Sequence Variation in a Nanobody Against a Bacterial PspA-Associated Domain

The target is a bacterial PspA-associated domain-containing protein: MIVRIATEGQYKLADEAADRLNKLDNDAVAAAEAGDEPRFLELFAQIISVIRTEGTPLPADELHGSDVIVPPPDTSYEEARHEFTGDGLIPG

The starting nanobody, numbered sequentially like the target, is: QLQLVESGGGLVQAGGSMRLSCAASRNIANYEVGWHRQAPGKQRELVAKIDYGDTDYADSVKGRFTISRDNTKNTVYLQMNSLKVEDTAVYYCAAKKYMRTEDYWGQGTQVTVSS

Here is the predicted structure of the unmutated complex.
């Protein structure tokens, strides 16, 4: 899985890290739907942390298609919560 | 549903310029938008992408193609300069929403570069 953090760069995630990312996304969708700003922001930070610490950075000068694009880490709650809606990364 | 419509293709002489447009049915500021092309008998290839103002290009088009976005018109452009015969292809616009794995695709626009 190739994940891009907008404004930062691209990372390659192994299947186990991708599964954790999917779980965190589902939880973030639920927090956004509940209007739980503190919980949502905690989950968004964990999403960024999984990508940065468990992913392998890809060179910035290589063109890669992204499988998933994550909002910039400094995105406000109001902007970010709108990206976490619906069925999440893997519907079902 | 997001709908994408490409336009601006046609016939152009080698060395010429052309601008493609990808009009979206709604705001796409929070989408990564890419231009792909597919020549007859070849695999579809990504040639340029834009997200949040960051742009990336395939080596084969770098310095000749420029991707840009006008969020007030919900439109992404591909400015193609110094066109070569090998740029002949159907050009597709694709968009990926943040936090989603599915792409939205247009139906394509033909670009033909004649010598």

All structures and binding effects described here are predicted by computation, and none is measured.

1. The first candidate mutates the binder's tyrosine 52 to tryptophan and methionine 99 to tyrosine, and predicted affinity falls. In the starting baseline, Tyr52 of CDR2 rests against target Thr7 and Pro72, while Met99 of CDR3 nestles among target Asp25, Val70, Pro71, Glu83, Phe84 and Leu89. Either enlargement may crowd its site, but the candidate yields no reliable complex to inspect.

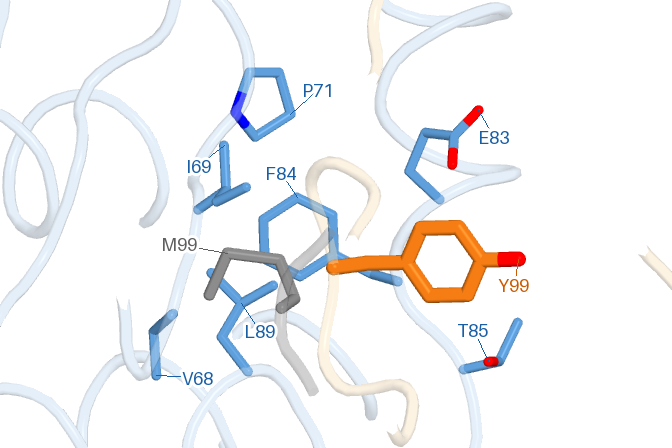
Methionine 99 to tyrosine, with the old side chain gray, the new one orange and target residues, including Pro71 and Phe84, blue. In every panel, a dashed line is a polar contact in that particular model; the text follows the consensus of the predictions, so the two can differ.

2. Mutating glutamate 32 to isoleucine and tyrosine 98 to isoleucine is far inferior by the score. Binder Glu32 forms a salt bridge with target Arg4, and Tyr98 covers target Ala6, Ile69, Pro71 and Glu83. The new arrangement is uncertain, and losing either the charge or the ring could be responsible.

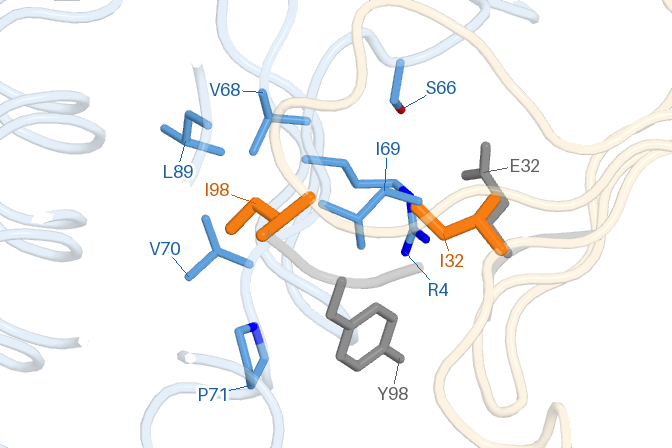
Tyrosine 98 to isoleucine and glutamate 32 to isoleucine, with target Arg4, Ile69 and Pro71.

3. With glutamate 32 to tryptophan and methionine 99 to phenylalanine, predicted affinity falls steeply. No dependable placement emerges, but tryptophan cannot keep the salt bridge to target Arg4, and a rigid ring may fit poorly where flexible methionine sits.

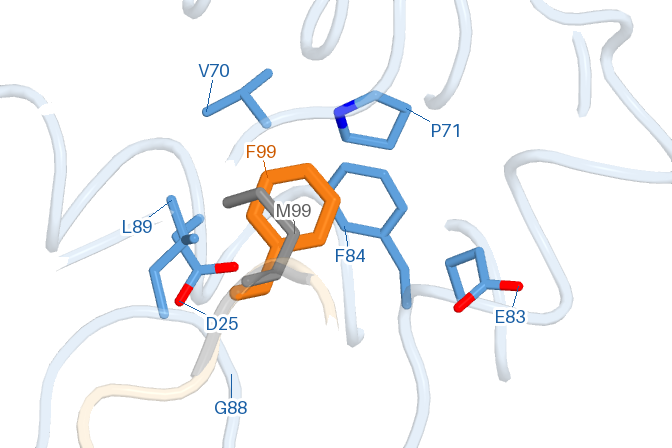
Methionine 99 to phenylalanine, with target Val70, Phe84 and Leu89.

4. Lysine 96 to tyrosine, alone, is greatly inferior by the score. In CDR3, Lys96 lies along target Ser66, Asp67 and Ile69 and hydrogen-bonds to the Asp67 backbone. This site may prefer a slender, positive side chain, although the tyrosine cannot be located with confidence.

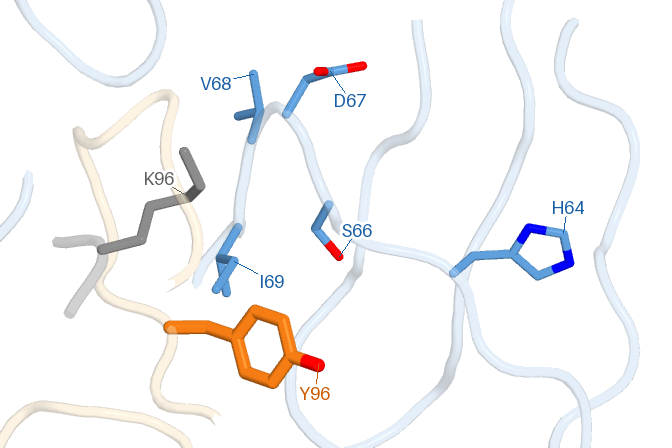
Lysine 96 to tyrosine, with target Ser66, Asp67 and Ile69.

5. Aspartate 51 to arginine is paired with methionine 99 to proline, and predicted affinity falls sharply. Binder Asp51 lies against target Arg4, while the Met99 backbone hydrogen-bonds to that of target Ile69. Charge repulsion and a proline-distorted backbone are both plausible causes, with no trustworthy structure to distinguish them.

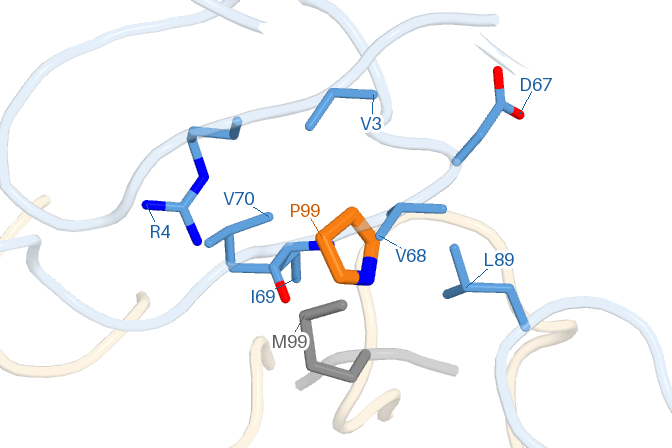
Methionine 99 to proline, with target Ile69, Val70 and Leu89.

6. Aspartate 51 to arginine by itself is also far inferior by the score, so this mutation is harmful even without the proline. The binding geometry is unresolved, but a long positive side chain probably suits the neighborhood of target Arg4 poorly.

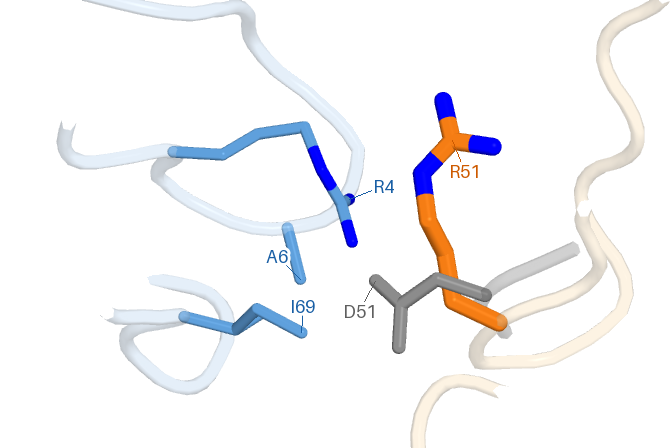
Aspartate 51 to arginine, with target Arg4, Ala6 and Ile69.

7. After tyrosine 57 to methionine and lysine 96 to asparagine, predicted affinity falls heavily. Binder Tyr57 only grazes target Leu63, so suspicion rests more on the loss of Lys96, though the mutations are not separated and the modelled complex is unreliable.

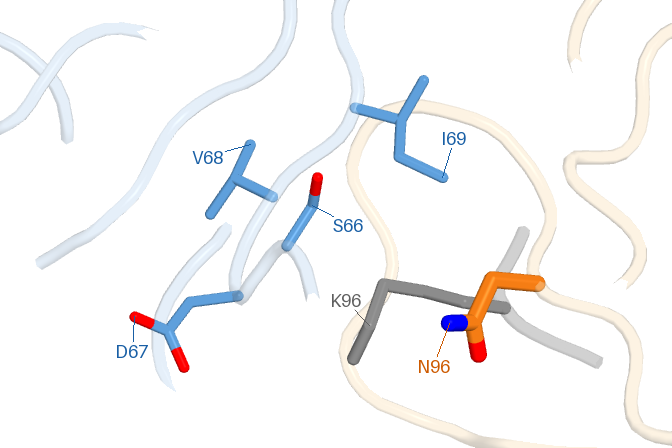
Lysine 96 to asparagine, with target Ser66 through Ile69.

8. The candidate combining lysine 49 to methionine and aspartate 56 to glutamate is far superior by the score and becomes the baseline. Binder Lys49 holds a positive charge near target Arg4, whereas neutral Met49 lies against both Arg4 and Leu63. Relief of repulsion plausibly outweighs the lost hydrogen bonds from binder Lys49 and Thr101 to the target backbone at His64 and Leu89, respectively. Glu56 only brushes target Ala60, Glu62 and Leu63, but may share the credit.

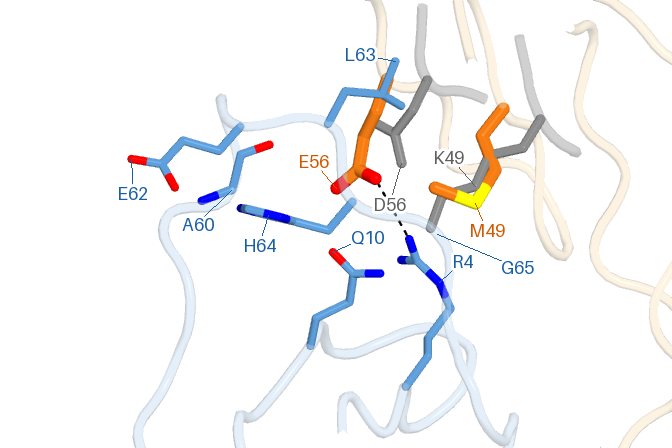
Lysine 49 to methionine and aspartate 56 to glutamate, with target Arg4, Glu62 and Leu63.

9. On shortening glutamate 32 to aspartate, predicted affinity falls steeply. Asp32 keeps the salt bridge to target Arg4 and the contact with Ile69, but lacks the hydrogen bond that Glu32 now makes to target Ser66. Contacts gained elsewhere do not compensate, suggesting that reach matters as well as charge.

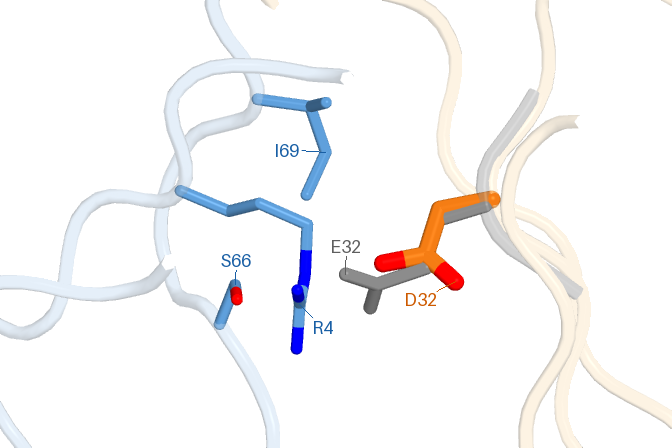
Glutamate 32 to aspartate, with target Arg4, Ser66 and Ile69.

10. Glutamate 32 to isoleucine with methionine 49 to asparagine proves far inferior by the score. Ile32 still meets target Ile69 but cannot bond to Arg4 or Ser66, and Asn49 scarcely reaches target Arg4 and Leu63. Both mutations thus loosen the modelled hold around the same arginine.

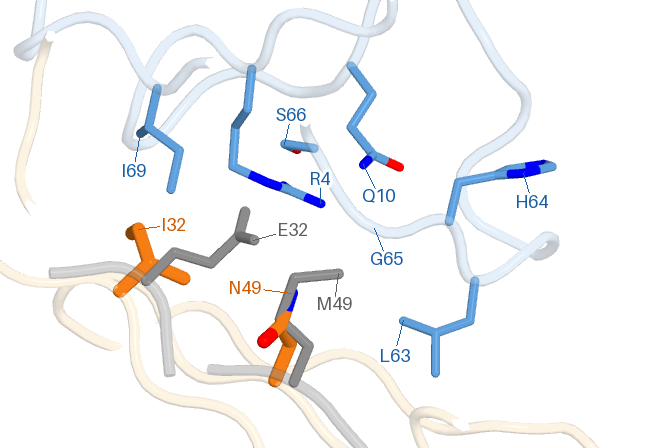
Glutamate 32 to isoleucine and methionine 49 to asparagine, with target Arg4, Leu63 and Ile69.

11. Aspartate 51 to serine leaves predicted affinity essentially unchanged and is not retained. Ser51 stays against target Arg4 and adds a hydrogen bond to it, while among other shifts binder Asn30 releases target Glu83. A negative charge appears dispensable at position 51.

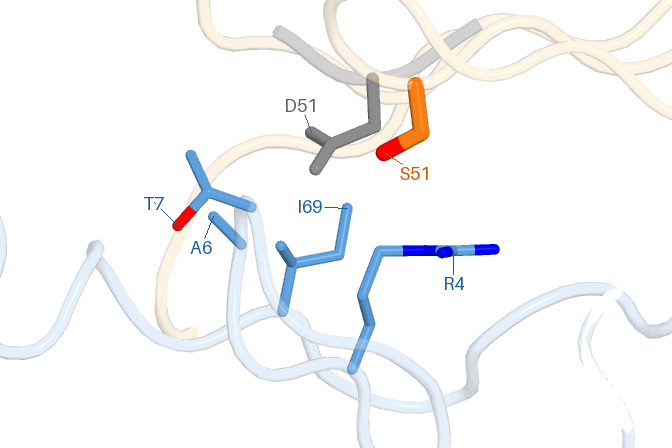
Aspartate 51 to serine, with target Arg4, Ala6 and Thr7.

12. With glutamate 32 to tryptophan and lysine 96 to arginine, the candidate is greatly inferior by the score. Arg96 hydrogen-bonds to the target backbone at Ser66 and Asp67, but Trp32 touches only target Ile69, and binder Asp51 leaves target Arg4. The loss of partners for Arg4 may explain the result.

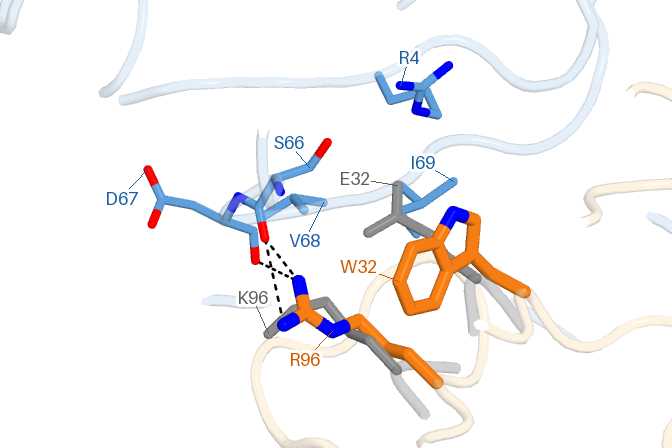
Lysine 96 to arginine and glutamate 32 to tryptophan, with target Arg4, Ser66 and Asp67.

13. Threonine 101 to valine is about level by the score, and the baseline stands. Thr101 rests on target Leu89, whereas Val101 merely skims it and nearby residues, so this contact seems to contribute little.

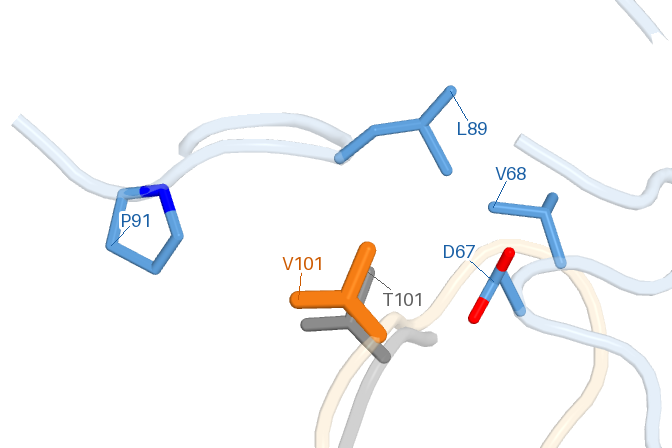
Threonine 101 to valine, with target Asp67, Val68, Leu89 and Pro91.

14. When aspartate 54 to glutamate accompanies tyrosine 57 to arginine, predicted affinity falls. Binder position 54 loses its faint contact with target Thr7 and Glu8, and Arg57 grazes target Leu63 as tyrosine does. These marginal contacts do not explain the decline.

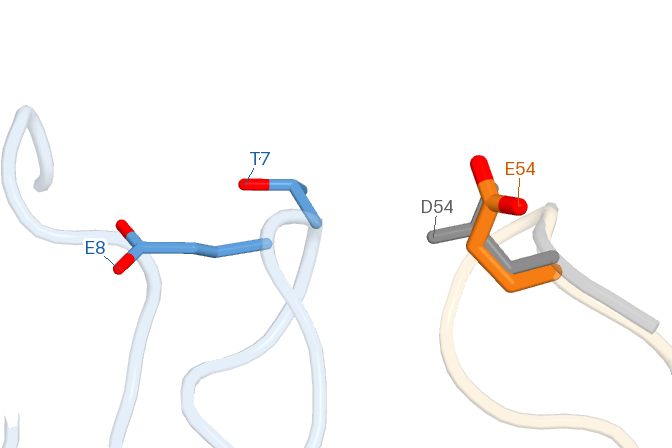
Aspartate 54 to glutamate, with target Thr7 and Glu8.

15. Glutamate 32 to serine together with aspartate 51 to tryptophan is far inferior by the score. Ser32 gives up the bonds to target Arg4 and Ser66, and Trp51 meets target Ala6 instead of Arg4. A new salt bridge from binder Arg100 to target Asp25 apparently cannot make up the difference.

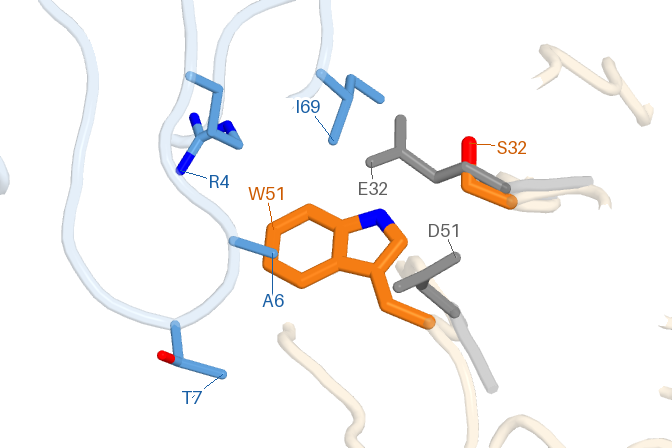
Aspartate 51 to tryptophan and glutamate 32 to serine, with target Arg4, Ala6 and Ile69.

16. With tyrosine 57 to phenylalanine, predicted affinity rises, and the mutation joins the baseline. The ring makes only glancing contact with target Leu63, with or without its hydroxyl. Binder Thr101 regains its hydrogen bond to the backbone of target Leu89, but the local contacts offer no clear explanation.

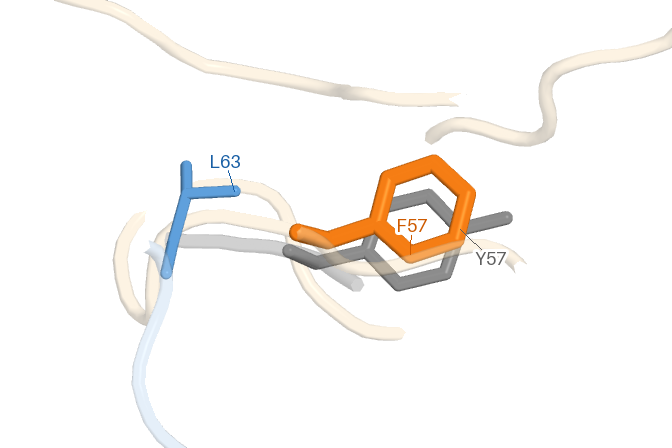
Tyrosine 57 to phenylalanine, with target Leu63.

17. Arginine 100 to lysine with aspartate 103 to threonine is superior by the score, and both mutations are carried forward. Arg100 hydrogen-bonds to target Thr85, and Lys100 bonds to both its side chain and its backbone. That addition may help, although binder Lys97 loses a salt bridge to target Glu83. Position 103 has no persistent target contact in either form, but an indirect contribution remains possible.

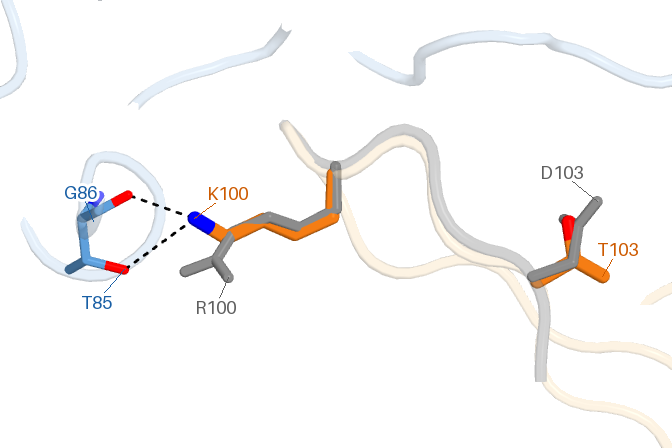
Arginine 100 to lysine and aspartate 103 to threonine, with target Thr85 and Gly86.

18. On mutating tyrosine 98 to arginine, predicted affinity falls. Arg98 keeps contact with target Ile69 and Pro71 and gains a salt bridge to Glu83, but leaves Ala6, while binder Tyr52 parts from target Pro72. The added charge pair seems a poor exchange for this nonpolar packing.

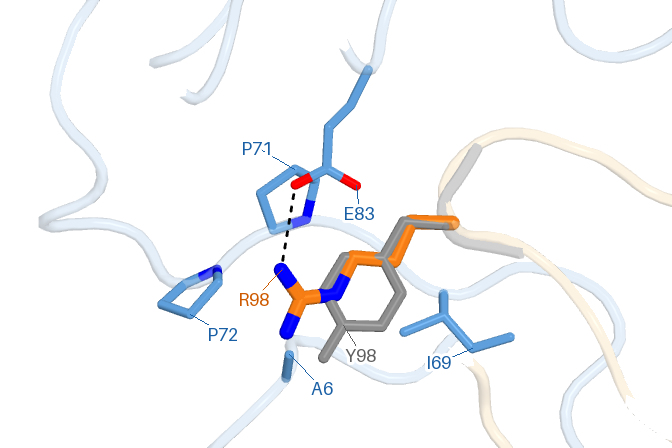
Tyrosine 98 to arginine, with target Ala6, Pro71 and Glu83.

19. Lysine 96 to arginine combined with tyrosine 98 to phenylalanine is far inferior by the score. Arg96 bonds to the target backbone at Ser66 and Asp67, and Phe98 adds contacts with target Pro72 and Glu83, while binder Met99 loses touch with Glu83. These contacts do not account for so large a loss, and neither mutation can be singled out.

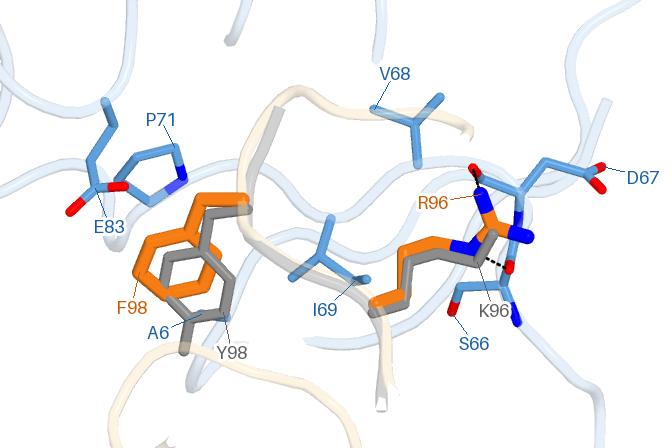
Tyrosine 98 to phenylalanine and lysine 96 to arginine, with target Asp67, Ile69 and Pro71.

Candidate 17 is the best overall, with predicted affinity far above that of the start and a confidently modelled interface. It carries Met49, Glu56, Phe57, Lys100 and Thr103, and in this complex Glu56 forms a salt bridge with target Arg4. Its sequence is: QLQLVESGGGLVQAGGSMRLSCAASRNIANYEVGWHRQAPGKQRELVAMIDYGDTEFADSVKGRFTISRDNTKNTVYLQMNSLKVEDTAVYYCAAKKYMKTETYWGQGTQVTVSS

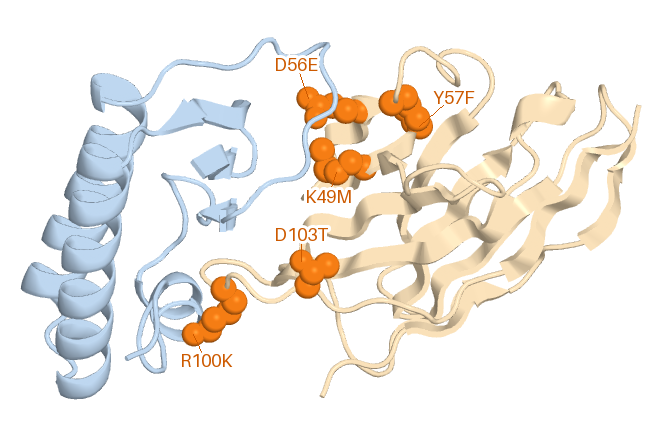
The final complex, with the target pale blue, the binder pale orange and side chains that differ from the start as orange spheres.

The predictions favor a binder that accommodates target Arg4: a full-length glutamate at 32 that also reaches target Ser66, methionine at 49 together with glutamate at 56, and a small polar residue, aspartate or serine, at 51. In CDR3 they favor Lys96 along target Ser66 to Ile69, Tyr98 over target Ala6 and Pro71, and flexible Met99 beside target Val70, Phe84 and Leu89, although position 99 is varied only in paired mutations. At the periphery, they prefer binder Phe57, and Lys100 paired with Thr103. They argue against positive charge at 49 or 51, any tested replacement of Glu32 or Lys96 and, more tentatively, rings at 99. Extra hydrogen bonds or salt bridges do not by themselves ensure higher predicted affinity.